Mutating a nanobody against a stress-response A/B barrel protein

The starting design is a nanobody (VHH) set against a stress-response A/B barrel domain-containing protein from leotiomyceta. All structures and binding effects here are predictions from evaluating modelled interfaces, and none is measured.

Target sequence: MPITRVTLFKVPEEEHRQQLLAMYKTMAQDALKDGKPYIRSVRAGSTFDDQRRQGYTLAVVSEFDSVDDMNYYDNDCKAHANLKVVAKNVHQGVMMTFFESVTN

Starting design: QVQLVESGGGLVQPGGSLRLSCAASGFDLLFFNKYWVRQAPGKGPEWLSHMSQSGYTIKYTDSVKGRFTISRDNAKNTLYLQMNSLKPDDTAVYYCVARDSWFPDLEYWGQGTQVTVSS

Predicted structure:
Amino acid sequence: MPITRVTLFKVPEEEHRQQLLAMYKTMAQDALKDGKPYIRSVRAGSTFDDQRRQGYTLAVVSEFDSVDDMNYYDNDCKAHANLKVVAKNVHQGVMMTFFESVTN
Amino acid sequence: QVQLVESGGGLVQPGGSLRLSCAASGFDLLFFNKYWVRQAPGKGPEWLSHMSQSGYTIKYTDSVKGRFTISRDNAKNTLYLQMNSLKPDDTAVYYCVARDSWFPDLEYWGQGTQVTVSS
């Protein structure tokens, strides 16, 4: 069952946001499981300056074929590990949640 | 309400075996990094084994590699440590630990179970 994942970052510096976005831009191709791409899709962008964003300046929507693939992404994926090293140095908050969509 | 409870410790002779269990409640071990840690009297904690969130990656410290096996049962929300070829140096309190990948403060510890290896 496909999993949709939403990740929001508080990243105050534009340079840092662009660094993370560059990594996300190629994540679906760079992330490999047993030598093959496994992430269904990744969409990421800087958020518009809207008062409701509550300081979350970067948003990511990713899709996985299963919970197992999403769990692999979190701890076993080299491409994501490289991204997390950068993210941990530049973010001031992370919110992450995931779900099975009830819509098509 | 979040709890990790270890069991299966006890007194065993050198060369013997024990299987430790760690039952989780209030949260799902499936989504956490899982560890076994031991602390011998007068020593600092030793992180023995790690199972990644997905179970894809499993690591052991050199002192237990080949003798100890980490495993899990997701349906029972339980982590295990099979300990074979036990030595007196394995005497310690054994803890299971669950740690989040993104939120490092989200880390749960059990109360520990005593393992004593003595003739």
């Amino acid at each position: 069952m496909p999993i949709t994942r939403v990740t929001l970052f508080k990243v105050p510096e534009e340079e840092h946001r662009q660094q993370l976005l560059a990594m996300y831009k190629t994540m679906a191709q760079d992330a490999l499981k047993d030598g093959k791409p496994y992430i269904r899709s990744v969409r990421a962008g800087s958020t518009f300056d809207d008062q409701r964003r509550q300081g979350y300046t970067l948003a990511v929507v990713s899709e996985f074929d299963s919970v197992d693939d999403m769990n692999y992404y979190d701890n076993d994926c080299k491409a994501h590990a490289n991204l997390k090293v950068v993210a941990k140095n530049v973010h001031q908050g992370v919110m992450m949640t995931f779900f099975e969509s009830v819509t098509n | 309400q979040v709890q990790l409870v270890e069991s299966g410790g006890g007194l065993v002779q050198p060369g013997g075996s024990l299987r430790l269990s760690c039952a989780a409640s209030g949260f799902d071990l499936l989504f956490f990094n899982k560890y076994w840690v031991r602390q011998a009297p007068g020593k600092g904690p030793e992180w023995l084994s790690h199972m990644s969130q997905s179970g894809y990656t499993i690591k052991y410290t050199d002192s237990v590699k080949g003798r100890f096996t980490i495993s899990r049962d997701n349906a029972k929300n339980t982590l295990y440590l099979q300990m074979n070829s036990l030595k007196p140096d394995d005497t310690a309190v054994y803890y299971c630990v669950a740690r989040d990948s993104w939120f490092p403060d989200l880390e749960y510890w059990g109360q520990g179970t005593q393992v004593t290896v003595s003739s």

Numbering is sequential along each chain, with no antibody scheme applied. In CDR1, the binder's L30 and F31 rest on target V67, F31 also reaches M70 and F98, and N33 hydrogen bonds to target N75. In CDR2, S52, Q53, S54, Y56 and T57 meet a mostly polar helical stretch of the target, N71 to D76. In CDR3, S101 bonds to target N75, W102 lies against F9, H80, K84, A87 and V94, and F103 joins it on V94.

Each round mutates the incumbent, the best design so far. Mutations are always on the binder.

Round 1 is S52Y with Y56F, and the predicted effect is strongly unfavorable for binding. S52 and Y56 hydrogen bond to target D76 and D34 respectively, and the variant has no reliable placement. Added bulk at 52 or the missing hydroxyl at 56 could be responsible.

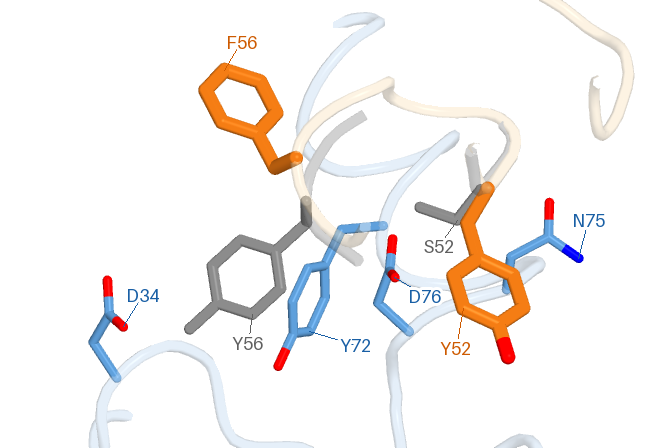
S52Y and Y56F overlaid on the earlier pose near target D34, Y72 and D76, with old side chains gray, new ones orange and target residues blue. These views use one predicted model apiece and draw its polar contacts as dashes; only those that persist from model to model count as bonds in the text.

In round 2, F31R with Q53L greatly weakens the modelled association, leaving the pose uncertain. Arginine brings charge to the hydrophobic target patch of V67, M70 and F98, while leucine cannot make glutamine's side-chain bonds to N71 and D74. Either might be costly.

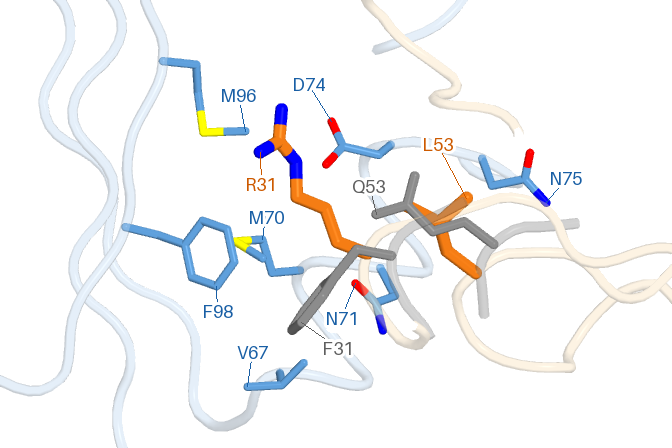
F31R and Q53L with target V67, M70, N71, D74 and F98.

Round 3 assesses F31V with S52R; the binder is predicted to fall far short of the incumbent, and it does not dock convincingly. Valine probably covers less of the hydrophobic patch. Arginine could pair with target D76 in principle, but may not fit where serine does.

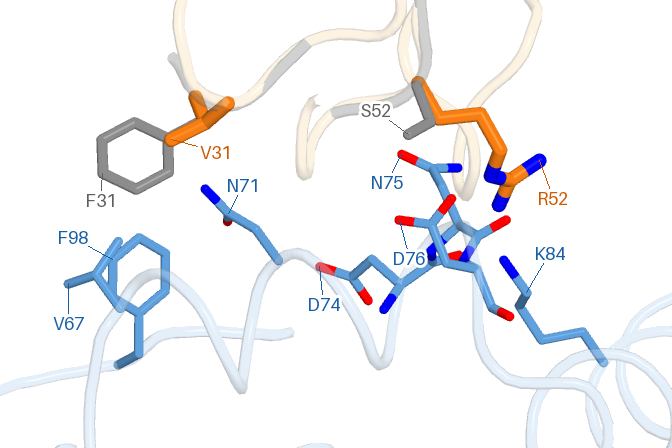
F31V and S52R on the earlier pose, with target V67, D76 and F98.

In round 4, L30F with S101T is predicted to reduce affinity sharply. Both mutations add bulk, where L30 meets target V67 and where S101 bonds to N75. With no trustworthy pose, the cause stays open.

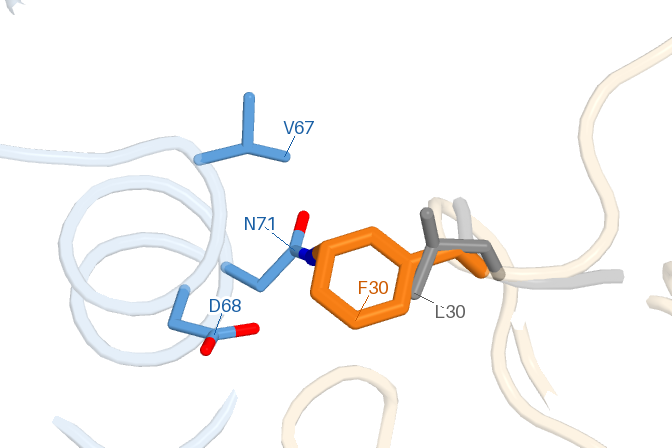
L30F with target V67, D68 and N71.

In round 5, S52H seems to strongly disfavor complex formation in the model, and no dependable pose emerges. This single mutation replaces the small hydroxyl bonded to target D76 with a ring. Tyrosine and arginine appear in similar outcomes, so room at 52 is probably limited.

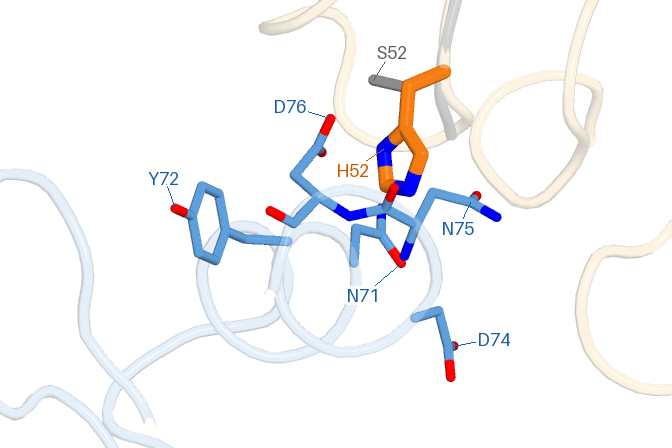
S52H on the earlier pose, with target N75 and D76.

Round 6 pairs T57P with S101H, and the expected effect on affinity is highly detrimental. T57 bonds to target D76 through both backbone and side chain, and proline has neither an amide hydrogen nor a hydroxyl. Histidine may also crowd target N75, but the unresolved pose cannot show this.

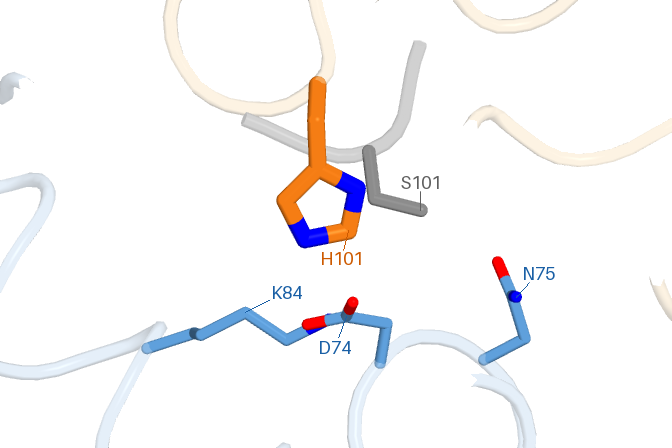
S101H with target D74, N75 and K84.

Round 7 is Y56K with W102Y, computed to be very unfavorable for binding, with no credible docking. Lysine removes the ring lying on target Y72 and D76. Tyrosine offers less surface than tryptophan to F9, A87 and V94. Either loss could loosen the fit.

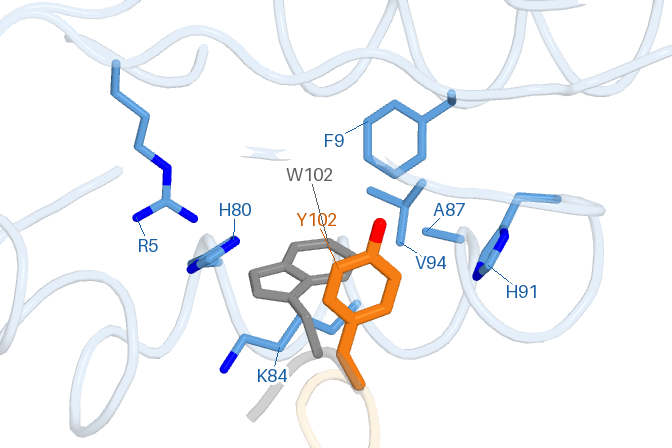
W102Y with target F9, H80, K84, A87 and V94.

In round 8, Q53H greatly weakens the predicted association, and the binder's position becomes uncertain. Q53 hydrogen bonds to target N71 and D74 and lies against N75. Histidine is polar too, so the shape and bonding geometry of an amide probably matter here.

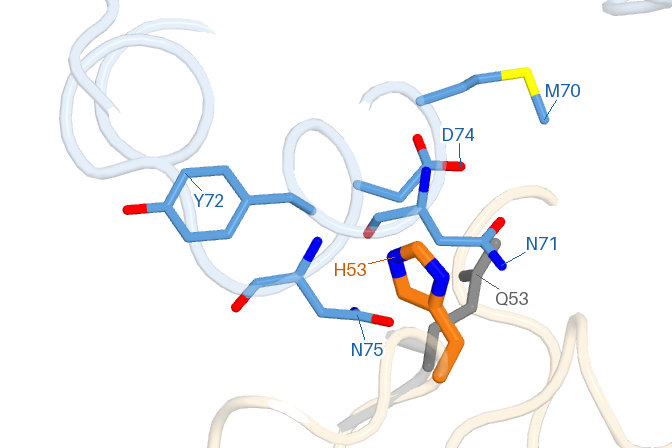
Q53H on the earlier pose, with target N71, D74 and N75.

Round 9 assesses S52T; the modelled binder performs about like the incumbent. Threonine keeps the bond to target D76 and adds packing on N75 and D76, but the Q53 backbone and S101 lose their bonds to N75. These changes may cancel, and the starting design remains the incumbent.

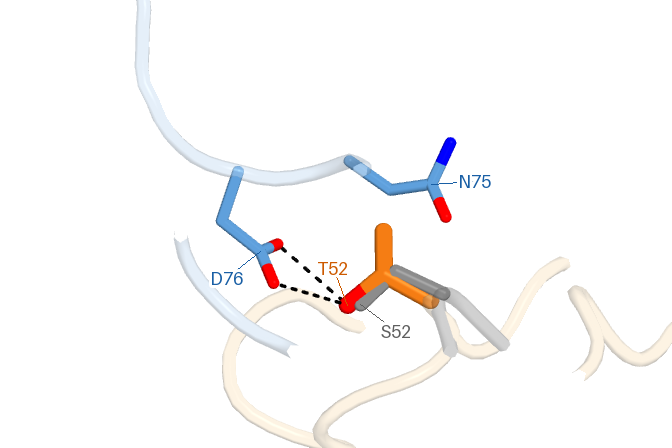
S52T with target N75 and D76.

In round 10, S101D is predicted to enhance affinity. Aspartate keeps serine's hydrogen bond to target N75 and adds a salt bridge to K84, while the binder's W102 gains packing on K88. A negative charge appears to suit these lysines. This variant becomes the incumbent.

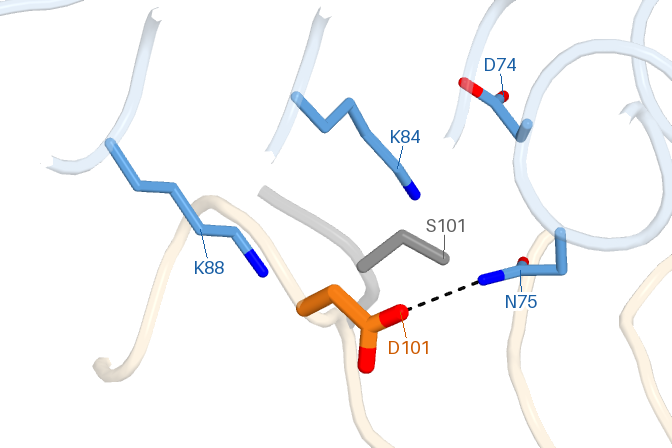
S101D with target N75, K84 and K88.

In round 11, Y56F with T57V seems to heavily disfavor the modelled complex, whose arrangement is left in doubt. Both mutations roughly preserve shape but remove a hydroxyl, from residues bonded to target D34 and D76 respectively. At least one of those hydroxyls probably matters.

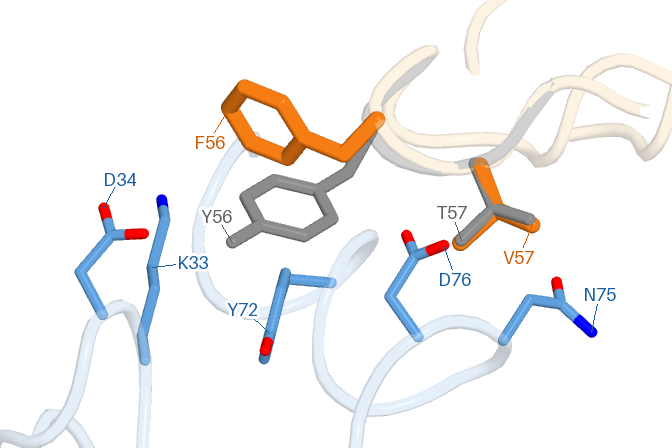
Y56F and T57V on the earlier pose, with target D34, Y72 and D76.

Round 12 pairs S54P with D101E, and the expected effect on affinity is severely detrimental. S54 sits on target N71 and Y72 and bonds to D76, and proline may distort this loop. Glutamate keeps the charge facing K84 but changes its reach. No firm pose is available to separate these explanations.

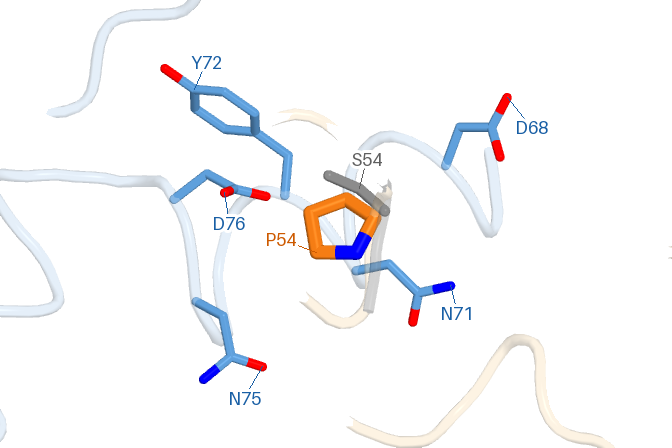
S54P on the earlier pose, with target N71, Y72 and D76.

Round 13 is L30M with D101S, predicted to be unfavorable for binding. Methionine keeps the backbone bond to target N71 but loses the packing on V67, while the binder's F31 gains contact with N71. Serine hydrogen bonds to target K84 and, through backbone, to K88, but the salt bridge is gone. Either loss could contribute, and the incumbent keeps L30 and D101.

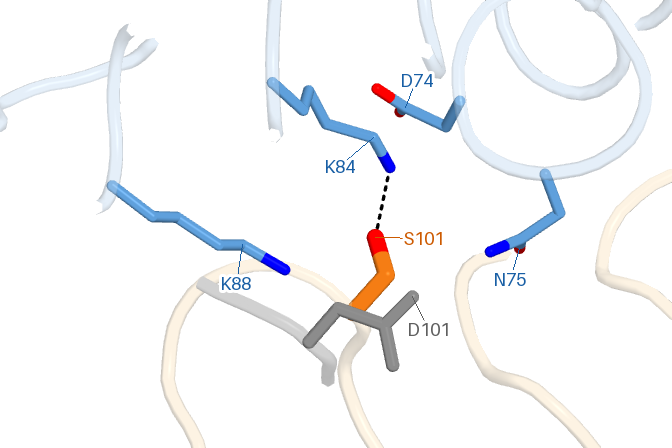
D101S with target N75, K84 and K88.

In round 14, S52T with Q53N greatly strengthens the predicted association. T52 again adds packing on target N75 and D76. The shorter amide at 53 bonds to D74 and N75 in place of N71 and D74, and still rests on N71. The binder's D101 trades its N75 bond for a salt bridge to K88.

S52T alone is neutral in the starting design, which points toward N53 or the combination, though Q53N is not tested alone. Both mutations enter the incumbent.

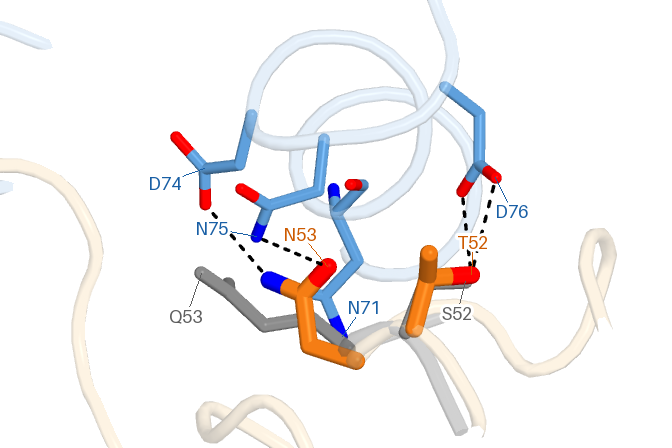
S52T and Q53N with target N71, D74, N75 and D76.

Round 15 assesses T57R with D101Q; the binder is predicted to underperform the incumbent by a wide margin. Arginine replaces threonine's hydrogen bond to target D76 with a salt bridge and bonds to the N75 backbone. Glutamine gives up the bridges to K84 and K88 and only grazes N75. The new charge pair does not rescue the design, and may carry a cost of its own.

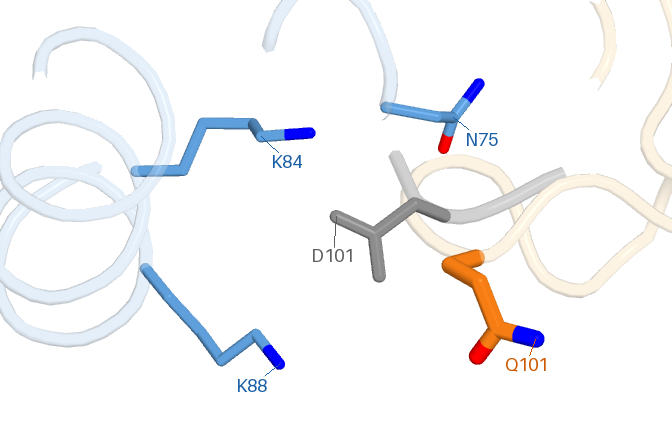
D101Q with target N75, K84 and K88.

In round 16, D101S is predicted to reduce affinity. Serine bonds to target N75 and keeps the backbone bond to K88, but cannot form the salt bridges to K84 and K88. This isolated reversal agrees with round 10 on the value of aspartate, and D101 stays.

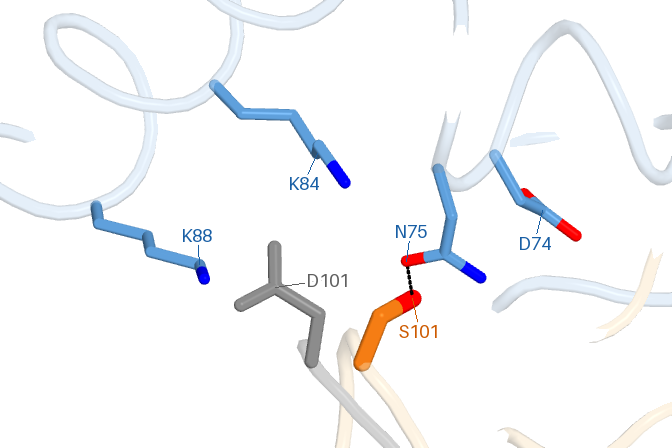
D101S with target D74, N75, K84 and K88.

In round 17, S54D with Y56W seems to strongly disfavor the computed complex, and no reliable geometry results. Aspartate puts a negative charge where serine bonds to target D76, inviting repulsion. Tryptophan may also be too large for tyrosine's place against K33, Y72 and D76.

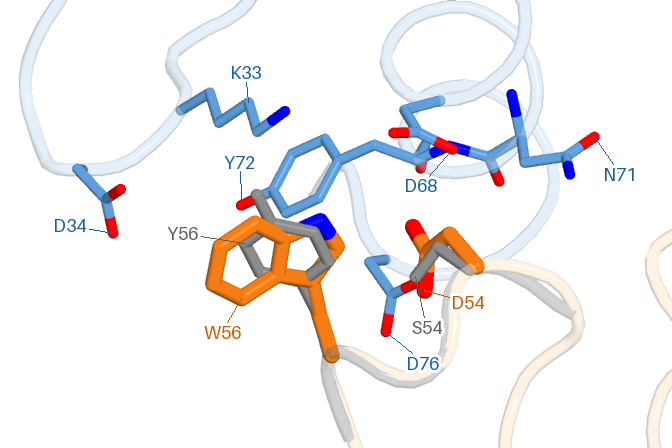
S54D and Y56W on the earlier pose, with target K33, Y72 and D76.

Round 18 pairs L30F with F31E, and the expected effect on affinity is strongly detrimental, with the docking unsettled. Glutamate puts charge where F31 covers target V67, M70 and F98, and phenylalanine at 30 may crowd V67. Every replacement of F31 so far fares badly, though always alongside another mutation.

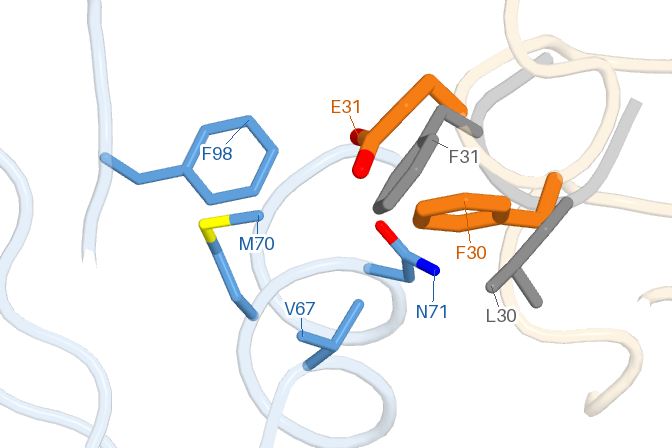
L30F and F31E with target V67, M70, N71 and F98.

Round 19 is L30Q with S54G, and the predicted effect is favorable for binding. Glutamine gives up the packing on target V67 and hydrogen bonds to N71, where leucine has only a backbone bond. Glycine loses serine's bond to D76 and merely brushes D68, N71 and D76. Meanwhile the binder's F31 gains packing on N71, and Y56 both bonds to and rests on D68.

Removing the side chain at 54 may let the loop settle closer, but neither mutation is isolated. Both are carried forward.

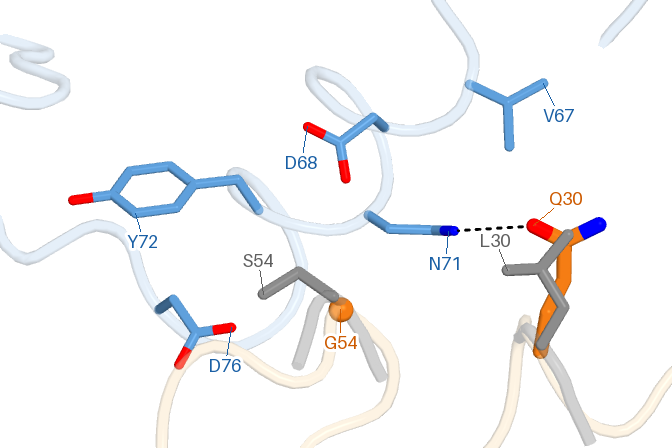
L30Q and S54G with target V67, D68, N71 and D76.

The best design overall carries L30Q, S52T, Q53N, S54G and S101D. It is predicted to bind far better than the start, and its interface is modelled with confidence.

Final design: QVQLVESGGGLVQPGGSLRLSCAASGFDLQFFNKYWVRQAPGKGPEWLSHMTNGGYTIKYTDSVKGRFTISRDNAKNTLYLQMNSLKPDDTAVYYCVARDDWFPDLEYWGQGTQVTVSS

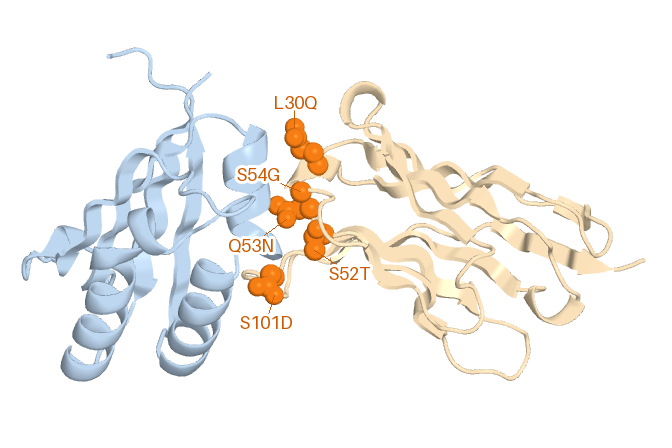
The whole final complex, with the target pale blue, the binder pale orange and side chains that differ from the start as orange spheres.

The predictions favor compact polar side chains along the target's N71 to D76 stretch. These are a small hydroxyl at binder 52 and threonine at 57 for target D76, and an amide at 53, asparagine in the best design, for N71, D74 and N75. Binder N33, never varied, also bonds to N75. Glutamine at 30 and glycine at 54 are favored as a pair. The best-isolated gain is aspartate at 101, facing target K84 and K88.

Aromatic residues supply much of the packing. Binder F31 covers target V67, M70 and F98, Y56 lies among K33, D68, Y72 and D76, and W102 and the unvaried F103 sit around V94. The case for keeping F31, Y56, T57 and W102 rests on paired mutations.

The predictions argue most directly against histidine at 52 or 53 and a return to serine at 101. With less certainty, they also disfavor other bulky residues at 52, phenylalanine at 30, charge at 31, proline in CDR2, acid at 54, loss of the hydroxyls at 56 and 57, and longer side chains at 101.